The target is a DUF3598 domain-containing protein from Cyanophyceae, and the binder is a minibinder of 68 residues.

Target sequence: MSEIANYQVFPKHVGHWEGTVRFLDAQLQETKHYKINQEFAAVAGKWVITNTYGFADGTSLTHSFDVIPTGKGQVEVHSTEARFSETRMKAGEYGEDTVIFQVINSTTGHIQESETITLIQENSAALPQKRVRTAQLFQPDGVFKGLLVIEERRIS

Starting binder sequence: PPPPRMSPPERDMLRRLEDLVDDYLDNGAGAFDAISDDEEEIVFILFYLSRNFPDNDEVRDAAARFFR

Here is the predicted structure of the unmutated complex.
């Protein structure tokens, strides 16, 4: 098992992020958006992601994920939530600023989500202050469902 | 004092909630960051019923099942 200090991109995500999730349907029309706050924390040889989504009526929903290093810039992602019980989630680092993340349906083997996550360095700050996440989404049978566009700024 | 009684429309909301949570637990194939309309509806109903019936065991059970 690789030590998290040996990764190049995942450590740069550590912190607290705030932004907006926009969903575009299969005709590329934005039909839904909501707020996201994400904590990305290093904990005992892994990372833990906590996402809180905020909705227009003032309600919210929180999801939590373990990000477990598997070596060579790769990770497995795990959640105890039932909505992810039939999925395998994994990601890898590419270059100095990019992570590619995938959600794979365990029953069908189809990719349900393929996400590119890019850190944006805007100045000479030690840590990137912005990131962009874009994802293609698919139904369990492989039919294109739409896109996510997620723009986030570091708040700590 | 005794707990407040749910009105017939509020009982219908609880039934709807239980059905939505059942479907959510059965359908396990989610996407990261893609929050469904059903999940938003679950959250809305739980917010309403938990606030108005904080000691109701059926509402507490539905919440525990959704968040487990």
């Amino acid at each position: 098992m690789s030590e998290i200090a040996n990764y190049q991109v995942f450590p740069k995500h550590v912190g607290h992020w705030e932004g907006t999730v926009r969903f575009l349907d299969a005709q590329l029309q934005e039909t839904k958006h909501y707020k996201i706050n994400q904590e990305f924390a290093a904990v005992a040889g892994k990372w833990v992601i906590t996402n809180t989504y905020g909705f227009a009526d003032g309600t919210s929903l929180t999801h939590s994920f373990d990000v477990i290093p598997t070596g060579k810039g790769q990770v497995e992602v795990h959640s105890t939530e039932a909505r992810f019980s039939e999925t395998r989630m994994k990601a890898g680092e590419y270059g100095e600023d990019t992570v590619i993340f995938q959600v794979i349906n365990s029953t069908t083997g189809h990719i349900q989500e393929s996400e590119t996550i890019t850190l944006i360095q805007e100045n000479s700050a030690a840590l990137p202050q912005k990131r962009v996440r874009t994802a293609q989404l698919f139904q369990p049978d492989g039919v294109f469902k739409g896109l996510l566009v997620i723009e986030e700024r570091r708040i700590s | 004092p005794p707990p407040p009684r749910m009105s017939p429309p509020e009982r219908d909301m609880l039934r709807r909630l239980e059905d939505l949570v059942d479907d959510y637990l059965d359908n396990g194939a989610g996407a990261f960051d893609a929050i469904s309309d059903d999940e938003e509806e679950i959250v809305f109903i739980l917010f309403y019923l938990s606030r108005n019936f904080p000691d109701n065991d059926e509402v507490r059970d539905a919440a525990a099942r959704f968040f487990r």

Every structure here was modelled and every effect on binding was judged by computation, with nothing measured at the bench.

The first candidate, built on the starting design as parent, carried three mutations: isoleucine in place of Gly28, leucine in place of Asp33 and asparagine in place of Phe47. It was predicted to impair binding severely. Gly28 and Asp33 sit in the loop between the binder's first two helices, and Phe47 lies on helix 2. In the parent, Asp33 formed a salt bridge with the target's Arg133 and hydrogen bonds with Asn51 and Tyr53, while Phe47 packed against Thr59 and Gly28 only skimmed the strand of residues around Arg83. The candidate's pose was too uncertain to read new contacts from. Leucine cannot replace the charge of Asp33, which may have contributed, but the three mutations were not separated.

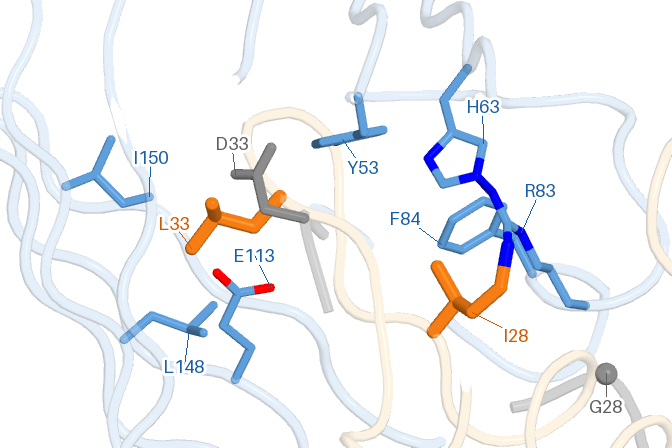
Close-up of leucine in place of Asp33 and isoleucine in place of Gly28 on the binder, with the old side chains in gray, the new ones in orange and target residues including Tyr53, Arg83, Glu113 and Ile150 in blue. These views use one predicted model apiece and draw its polar contacts as dashes; some don't hold up in repeat predictions, and the text doesn't count them.

The next candidate, made from the same parent, had methionine in place of Ala29, leucine in place of Phe32 and valine in place of Glu40. It was predicted to impair binding, though less drastically. Ala29 had paired with the target's Arg83, backbone to backbone. Phe32, also in the loop, had packed among the target's Ile49, Phe65 and Phe101, and Glu40 on helix 2 had bridged to Lys32. No dependable new pose emerged. Leucine lacks the aromatic ring that Phe32 offered to two target phenylalanines, a possible part of the loss, although any of the three mutations could have been responsible.

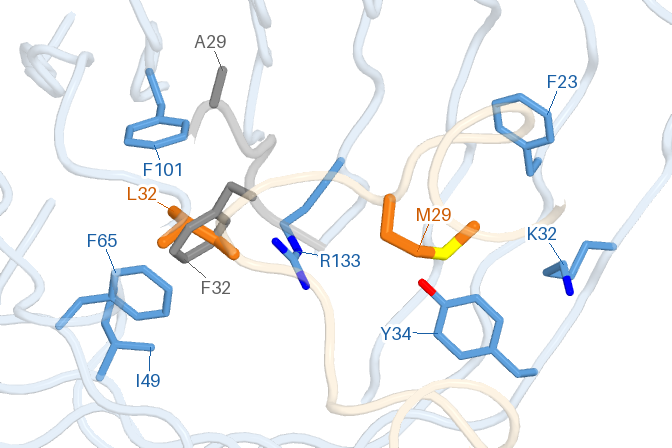
Close-up of leucine in place of Phe32 and methionine in place of Ala29 on the binder, with target residues including Ile49, Phe65 and Phe101.

Threonine in place of Asp33, serine in place of Val43 and asparagine in place of Phe44 made up the third candidate. Binding was again predicted to suffer greatly. Val43, on helix 2, had packed against the target's Thr59 and Leu61, and nearby Phe44 had made only marginal contact with Asp57. Threonine is polar and can still form hydrogen bonds, but it has no charge with which to answer Arg133. That loss may have mattered, yet the mixture leaves the blame unassigned, and the new arrangement could not be placed reliably.

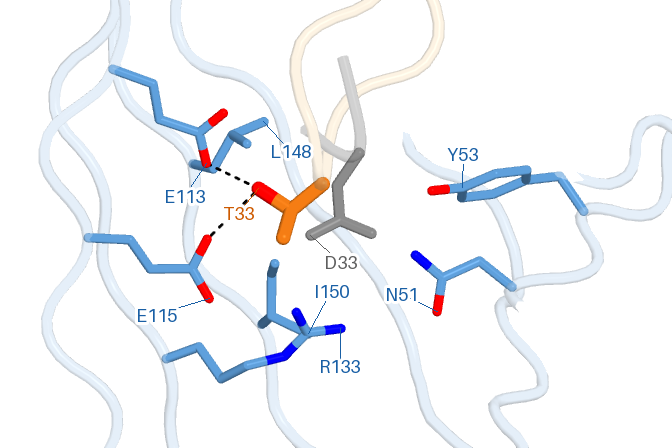
Close-up of threonine in place of Asp33 on the binder, with target residues including Asn51, Tyr53, Glu113 and Arg133.

The fourth candidate combined glutamine in place of Asp37, glutamine in place of Val43 and leucine in place of Arg68. It was predicted to impair binding by a wide margin. Asp37, near the start of helix 2, had made a salt bridge with the target's Lys32. Arg68, at the binder's far end, had only grazed Thr80. The model offered no trustworthy contacts for the replacements. Glutamine at position 43 would set a polar group against Leu61, where valine had been greasy, and this is one plausible source of trouble among three.

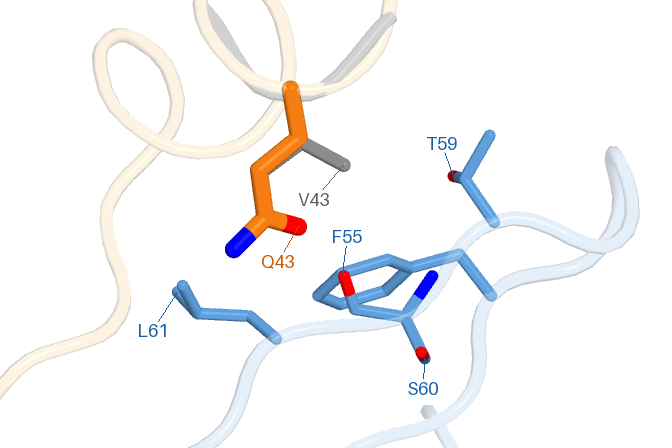
Close-up of glutamine in place of Val43 on the binder, laid onto the earlier design's pose, with the target's Phe55, Thr59, Ser60 and Leu61.

Two mild-looking mutations followed: alanine in place of Gly28 and isoleucine in place of Val43. This candidate, too, was predicted to impair binding severely. Gly28 had only light contact with the target's residues 82 to 87, and isoleucine keeps the greasy character of the valine that had packed on Thr59 and Leu61. Neither the old contacts nor general chemistry explains so large a drop, and the uncertain pose offers no further clue.

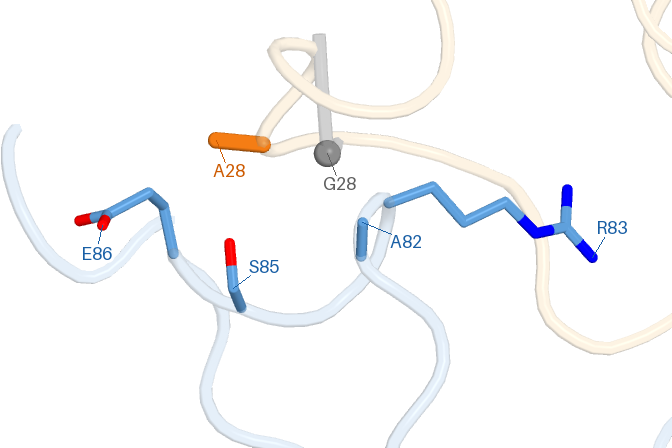
Close-up of alanine in place of Gly28 on the binder, with the target's Ala82, Arg83, Ser85 and Glu86.

Tryptophan in place of Asp33 and methionine in place of Val43 were tried together next, and binding was predicted to be greatly impaired. Asp33 had been held by Arg133, Asn51 and Tyr53 of the target, despite two like-charged neighbors, Glu113 and Glu115. Tryptophan is bulky and uncharged, so it could not keep the salt bridge. This probably hurt, but methionine at position 43 changed the shape of a second contact and its share is unknown. No settled pose was available.

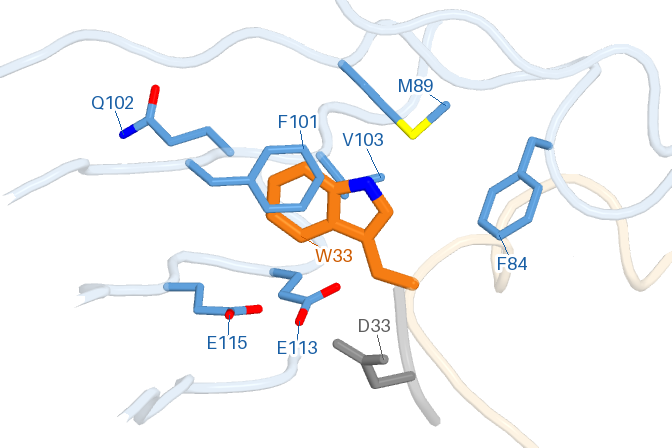
Close-up of tryptophan in place of Asp33 on the binder, laid onto the earlier design's pose, with target residues including Phe101, Glu113 and Glu115.

The seventh candidate bore glycine in place of Ala29, leucine in place of Ile35 and glutamine in place of Glu40, and it was predicted to impair binding. Ile35, in the loop, had filled a pocket lined by the target's Tyr34, Tyr53, Phe55 and Leu61, while its backbone hydrogen-bonded to Lys32 and Tyr34. Leucine is equally greasy but branches differently, so a poorer fit in that pocket is conceivable. With three mutations together and no reliable pose, that remains a guess.

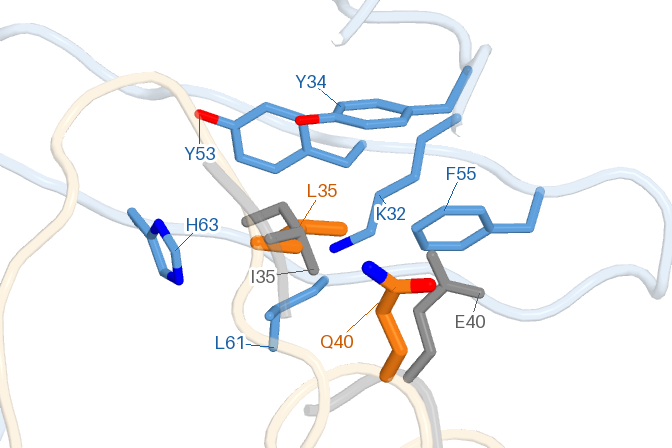
Close-up of leucine in place of Ile35 and glutamine in place of Glu40 on the binder, with target residues including Lys32, Tyr34, Phe55 and Leu61.

A single mutation came next, glutamate in place of Ser36. It was predicted to impair binding. Ser36 sits at the end of the loop and had touched the target's Lys32 only lightly. An added negative charge near a lysine might have been expected to help, so the contacts do not account for the loss. The result belongs to this mutation alone, but the model could not show how the glutamate would sit.

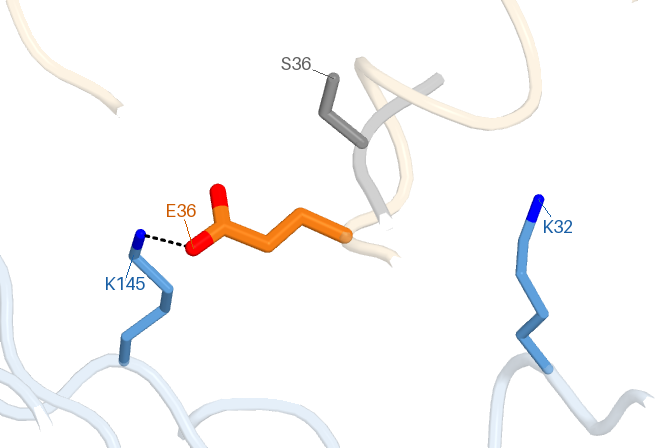
Close-up of glutamate in place of Ser36 on the binder, with the target's Lys32 and Lys145.

Serine in place of Glu39, glutamine in place of Glu40 and methionine in place of Phe44 then changed three positions on helix 2. The candidate was predicted to impair binding severely. Glu39 had both packed against the target's Arg83 and formed a salt bridge with it, and Glu40 had done much the same with Lys32, also resting on Phe55. Serine is short and uncharged, so the tie to Arg83 was probably lost. The other two mutations cannot be cleared on this evidence, and the pose was again unclear.

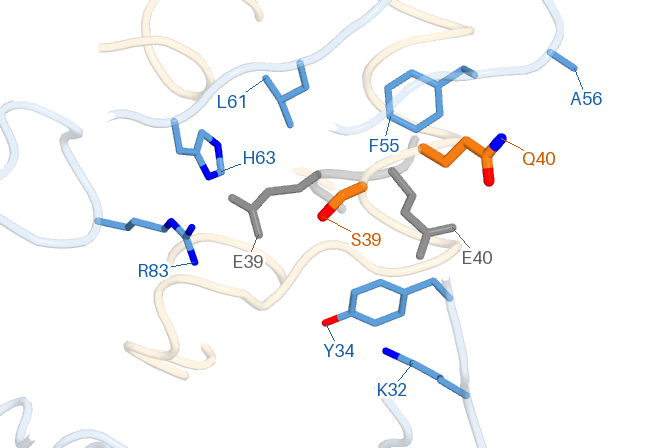
Close-up of glutamine in place of Glu40 and serine in place of Glu39 on the binder, with target residues including Lys32, Phe55 and Arg83.

Lysine in place of Glu39, tested by itself, was likewise predicted to impair binding severely. Here the effect can be pinned to one residue. The parent's glutamate had paired with the target's positively charged Arg83, and lysine puts a second positive charge beside it. Repulsion in place of attraction is the likely reason, although no confident model of the lysine's position was obtained.

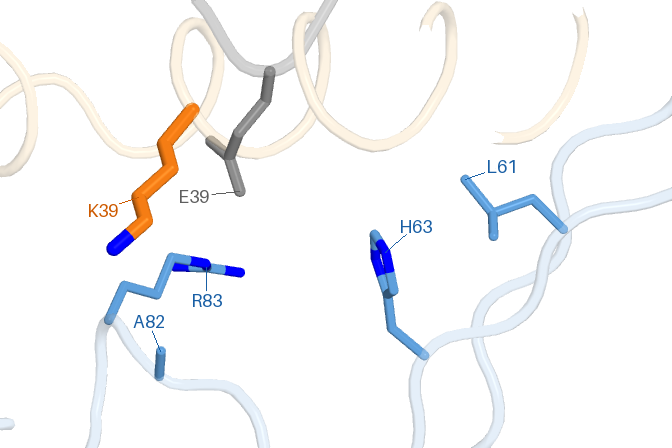
Close-up of lysine in place of Glu39 on the binder, with the target's Leu61, His63, Ala82 and Arg83.

The eleventh candidate paired aspartate in place of Glu40 with tryptophan in place of Phe66, and a severe loss of binding was predicted. Phe66, on helix 3, had packed against the target's Leu61. Aspartate keeps the negative charge of Glu40 on a shorter side chain, and tryptophan keeps an aromatic group but enlarges it. Either change of size could have disturbed the fit; the two were not tested apart, and the new contacts could not be resolved.

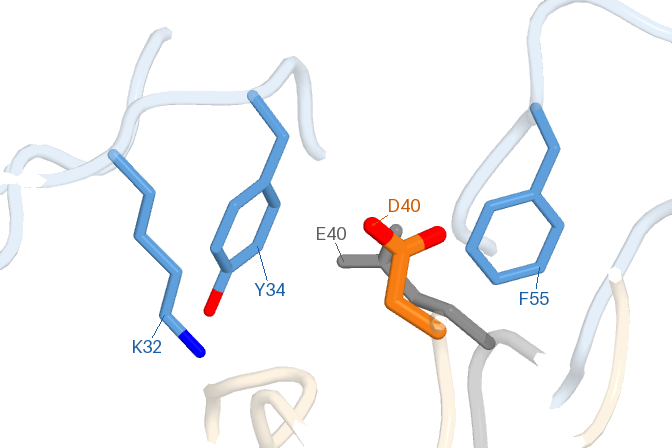
Close-up of aspartate in place of Glu40 on the binder, with the target's Lys32, Tyr34 and Phe55.

Alanine in place of Asp26, glutamine in place of Glu40 and tyrosine in place of Phe44 came next. Together they were predicted to leave binding essentially unchanged, and the parent stayed as it was. This time the pose was clear. Asp26, on helix 1, had no lasting contact before or after. Glutamine at position 40 gave up the salt bridge with the target's Lys32 but still rested on Phe55, and Tyr44 lightly touched Thr59 as well as Asp57. The retained packing may have compensated for the lost charge pair.

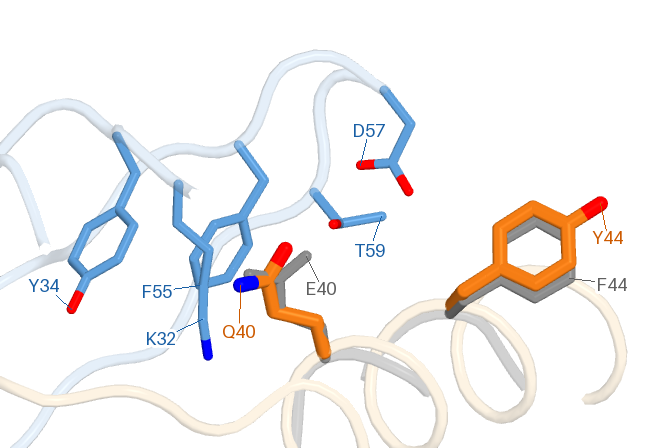
Close-up of glutamine in place of Glu40 and tyrosine in place of Phe44 on the binder, with target residues including Lys32, Phe55, Asp57 and Thr59.

Valine in place of Glu39 was another single mutation, and it was predicted to impair binding severely. Valine brings no repelling charge, but it cannot form the salt bridge that glutamate had made with the target's Arg83. Losing that attraction is therefore a reasonable explanation, even though the candidate's own pose was not dependable.

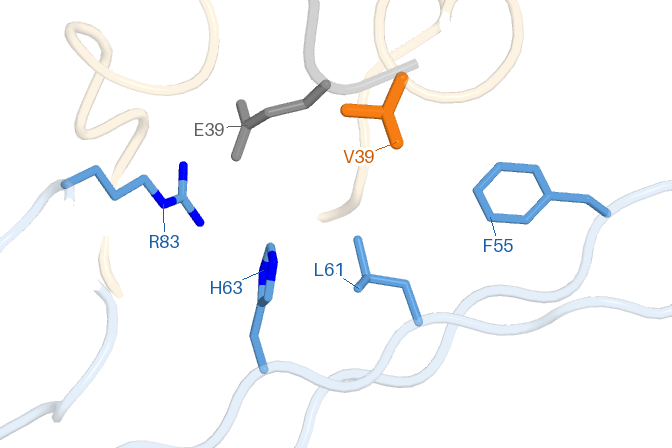
Close-up of valine in place of Glu39 on the binder, with the target's Phe55, Leu61, His63 and Arg83.

The next candidate had histidine in place of Tyr24, leucine in place of Glu39 and tryptophan in place of Phe47. Its binding was predicted to be severely impaired. Tyr24, on helix 1, had packed against the target's Arg83, the same residue that Glu39 bridged, and Phe47 had lain against Thr59. Leucine, like valine, offers Arg83 no charge, which may explain part of the loss. The contributions of the histidine and tryptophan remain unknown, as do their contacts.

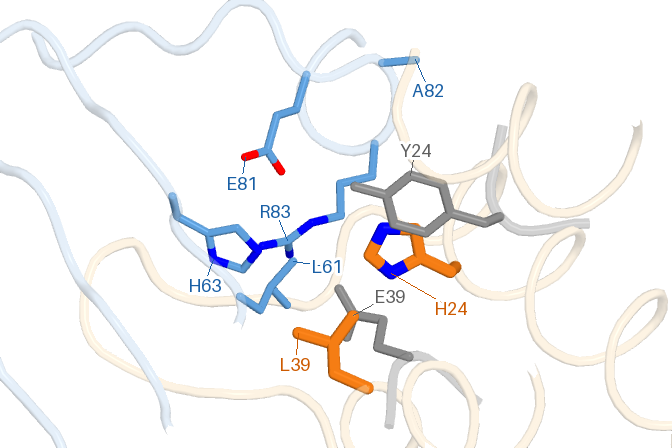
Close-up of leucine in place of Glu39 and histidine in place of Tyr24 on the binder, with target residues including Leu61, Glu81 and Arg83.

Alanine in place of Pro8 and glycine in place of Ala31 formed the fifteenth candidate, which was predicted to improve binding and became the new parent. Pro8, on helix 1, touched nothing on the target, and neither did its replacement. In the loop, Ala31 had packed on the target's Glu113, whereas Gly31 made only slight contact there. Hydrogen bonds from Gly30 to Gln112 and from Asp33 to Asn51 also disappeared, as did the packing of Phe32 on Ile49. The contacts therefore do not explain the gain, nor show which mutation produced it.

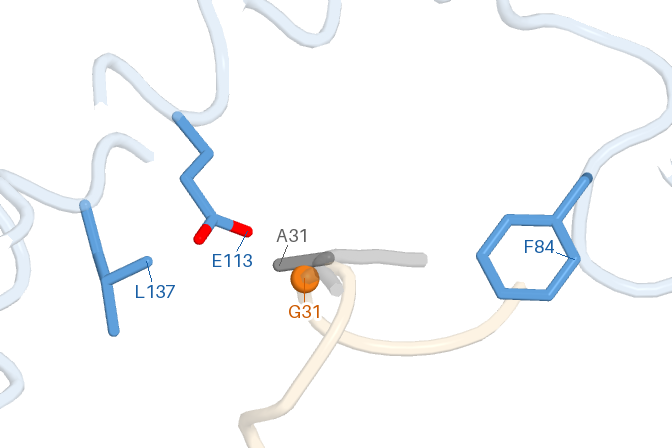
Close-up of glycine in place of Ala31 on the binder, with the target's Phe84, Glu113 and Leu137.

On this parent, glutamate in place of Ala34 was tested alone. It was predicted to improve binding, and it was carried forward. The loop's Ala34 had packed only on the target's Leu148. Glu34 instead packed on Leu137 and Lys145 and formed a salt bridge with Lys145, while its backbone hydrogen-bonded to Arg83. Phe32 also regained Ile49, and Asp33 regained its hydrogen bond to Asn51. The new pairing of opposite charges is the most likely source of the gain.

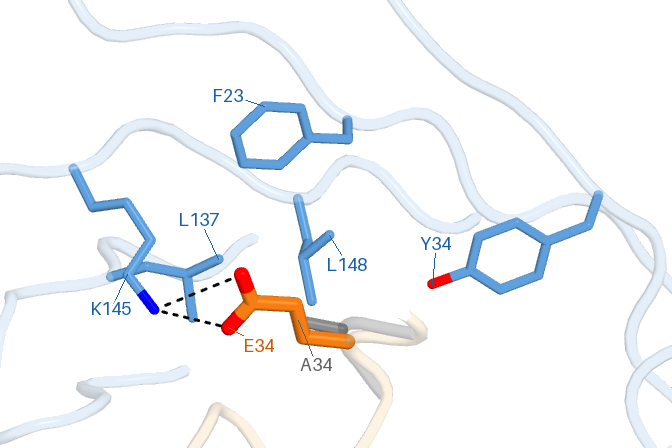
Close-up of glutamate in place of Ala34 on the binder, with target residues including Tyr34, Leu137, Lys145 and Leu148.

The updated parent then received glycine in place of Ala29, glutamine in place of Glu40 and histidine in place of Phe47. This candidate was predicted to improve binding and became the parent in turn. Gln40 lost the salt bridge with the target's Lys32 but kept its packing on Phe55, and His47 still lay against Thr59. Elsewhere, Phe32 moved from Ile49 to Phe84 and Met89, and Gly30's backbone gained a hydrogen bond to Arg83, while Asp37 lost its salt bridge with Lys32. The wider packing of Phe32 may have helped, but no single mutation can claim the gain.

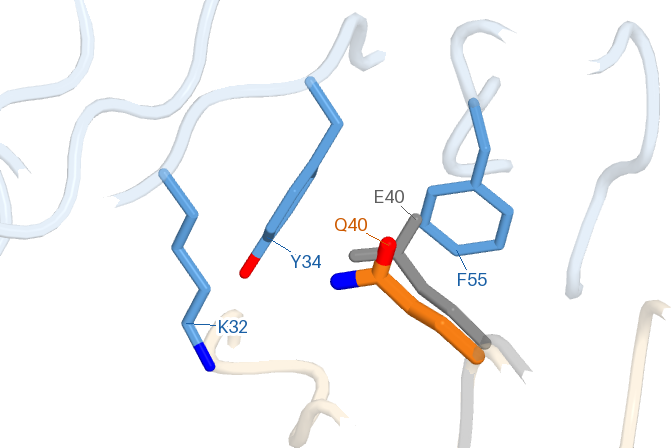
Close-up of glutamine in place of Glu40 on the binder, with the target's Lys32, Tyr34 and Phe55.

Arginine in place of Glu34 and isoleucine in place of Arg68 were then introduced together, and binding was predicted to be severely impaired. In the parent, Glu34 held the target's Lys145 by a salt bridge, and Arg68 lightly touched residues 80 to 82. Arginine would bring like charge to Lys145, so repulsion is a probable cause, though the change at position 68 was not isolated and the pose was uncertain.

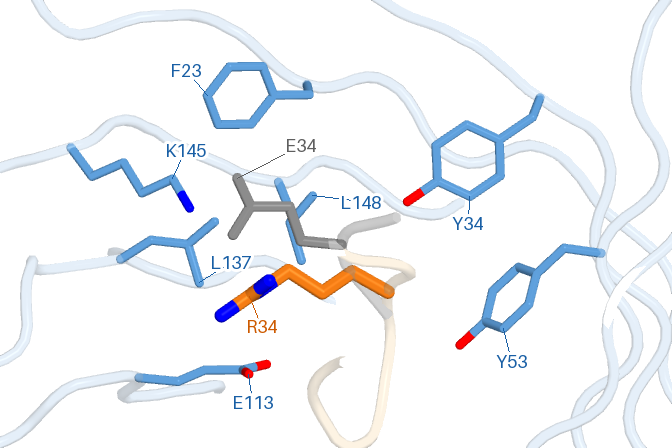
Close-up of arginine in place of Glu34 on the binder, with target residues including Glu113, Leu137, Lys145 and Leu148.

The last candidate placed leucine at two positions, in place of Ile35 and in place of Val43. It was predicted to impair binding severely. Ile35 had packed among the target's Tyr34, Tyr53, Phe55 and Leu61, and Val43 against Thr59 and Leu61. Both replacements stay greasy, so a change of shape rather than of polarity may be at fault, but the model did not settle on a pose and the two effects cannot be separated.

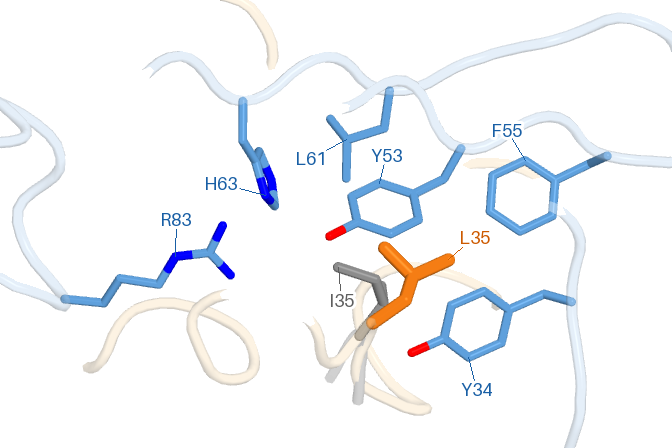
Close-up of leucine in place of Ile35 on the binder, with target residues including Tyr34, Tyr53, Phe55 and Leu61.

The seventeenth candidate thus remained the best overall, and it was predicted to bind far better than the starting design. It differed from that design by Ala8, Gly29, Gly31, Glu34, Gln40 and His47.

Final binder sequence: PPPPRMSAPERDMLRRLEDLVDDYLDNGGGGFDEISDDEQEIVFILHYLSRNFPDNDEVRDAAARFFR

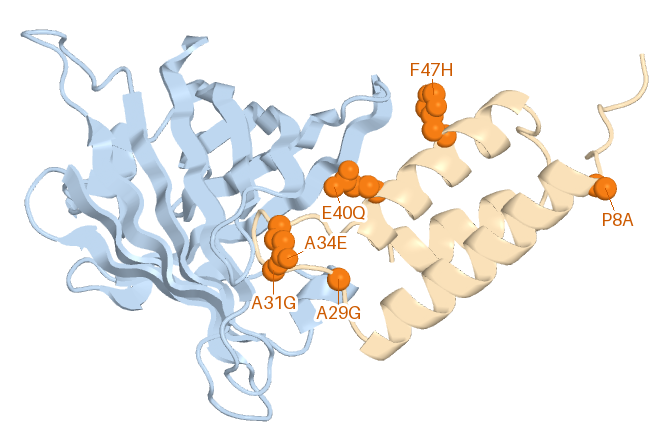
The whole final complex, with the target in pale blue, the binder in pale orange and the side chains that differ from the start as orange spheres.

Taken together, the predictions favored a binder that set negative charges against this target's basic residues and greasy side chains against its strands. The firmest lessons came from single mutations. Position 39 needed glutamate facing Arg83: lysine and valine each failed alone, and serine and leucine failed in company. Position 34 gained from glutamate beside Lys145, and arginine there appeared in a severe loss. Ser36 was better left alone, for reasons the contacts did not reveal.

Other lessons are less certain because mutations were combined. Asp33, set between Arg133, Asn51 and Tyr53, was best kept, since leucine, threonine and tryptophan all appeared in severe losses. Ile35 and Val43 seemed to call for their exact greasy shapes, and even close relatives fared badly there. Phe32 seemed to favor its aromatic ring among the target's phenylalanines. At position 40, packing on Phe55 appeared to matter more than the salt bridge with Lys32, because glutamine was tolerated in one combination and present in an improved one. Glycine at 29 and 31 and histidine at 47 were also acceptable in improved combinations. On these predictions, the changes to avoid are positive charge near Arg83 or Lys145, loss of the acid at 33 or 39, and reshaping of the greasy contacts around Leu61.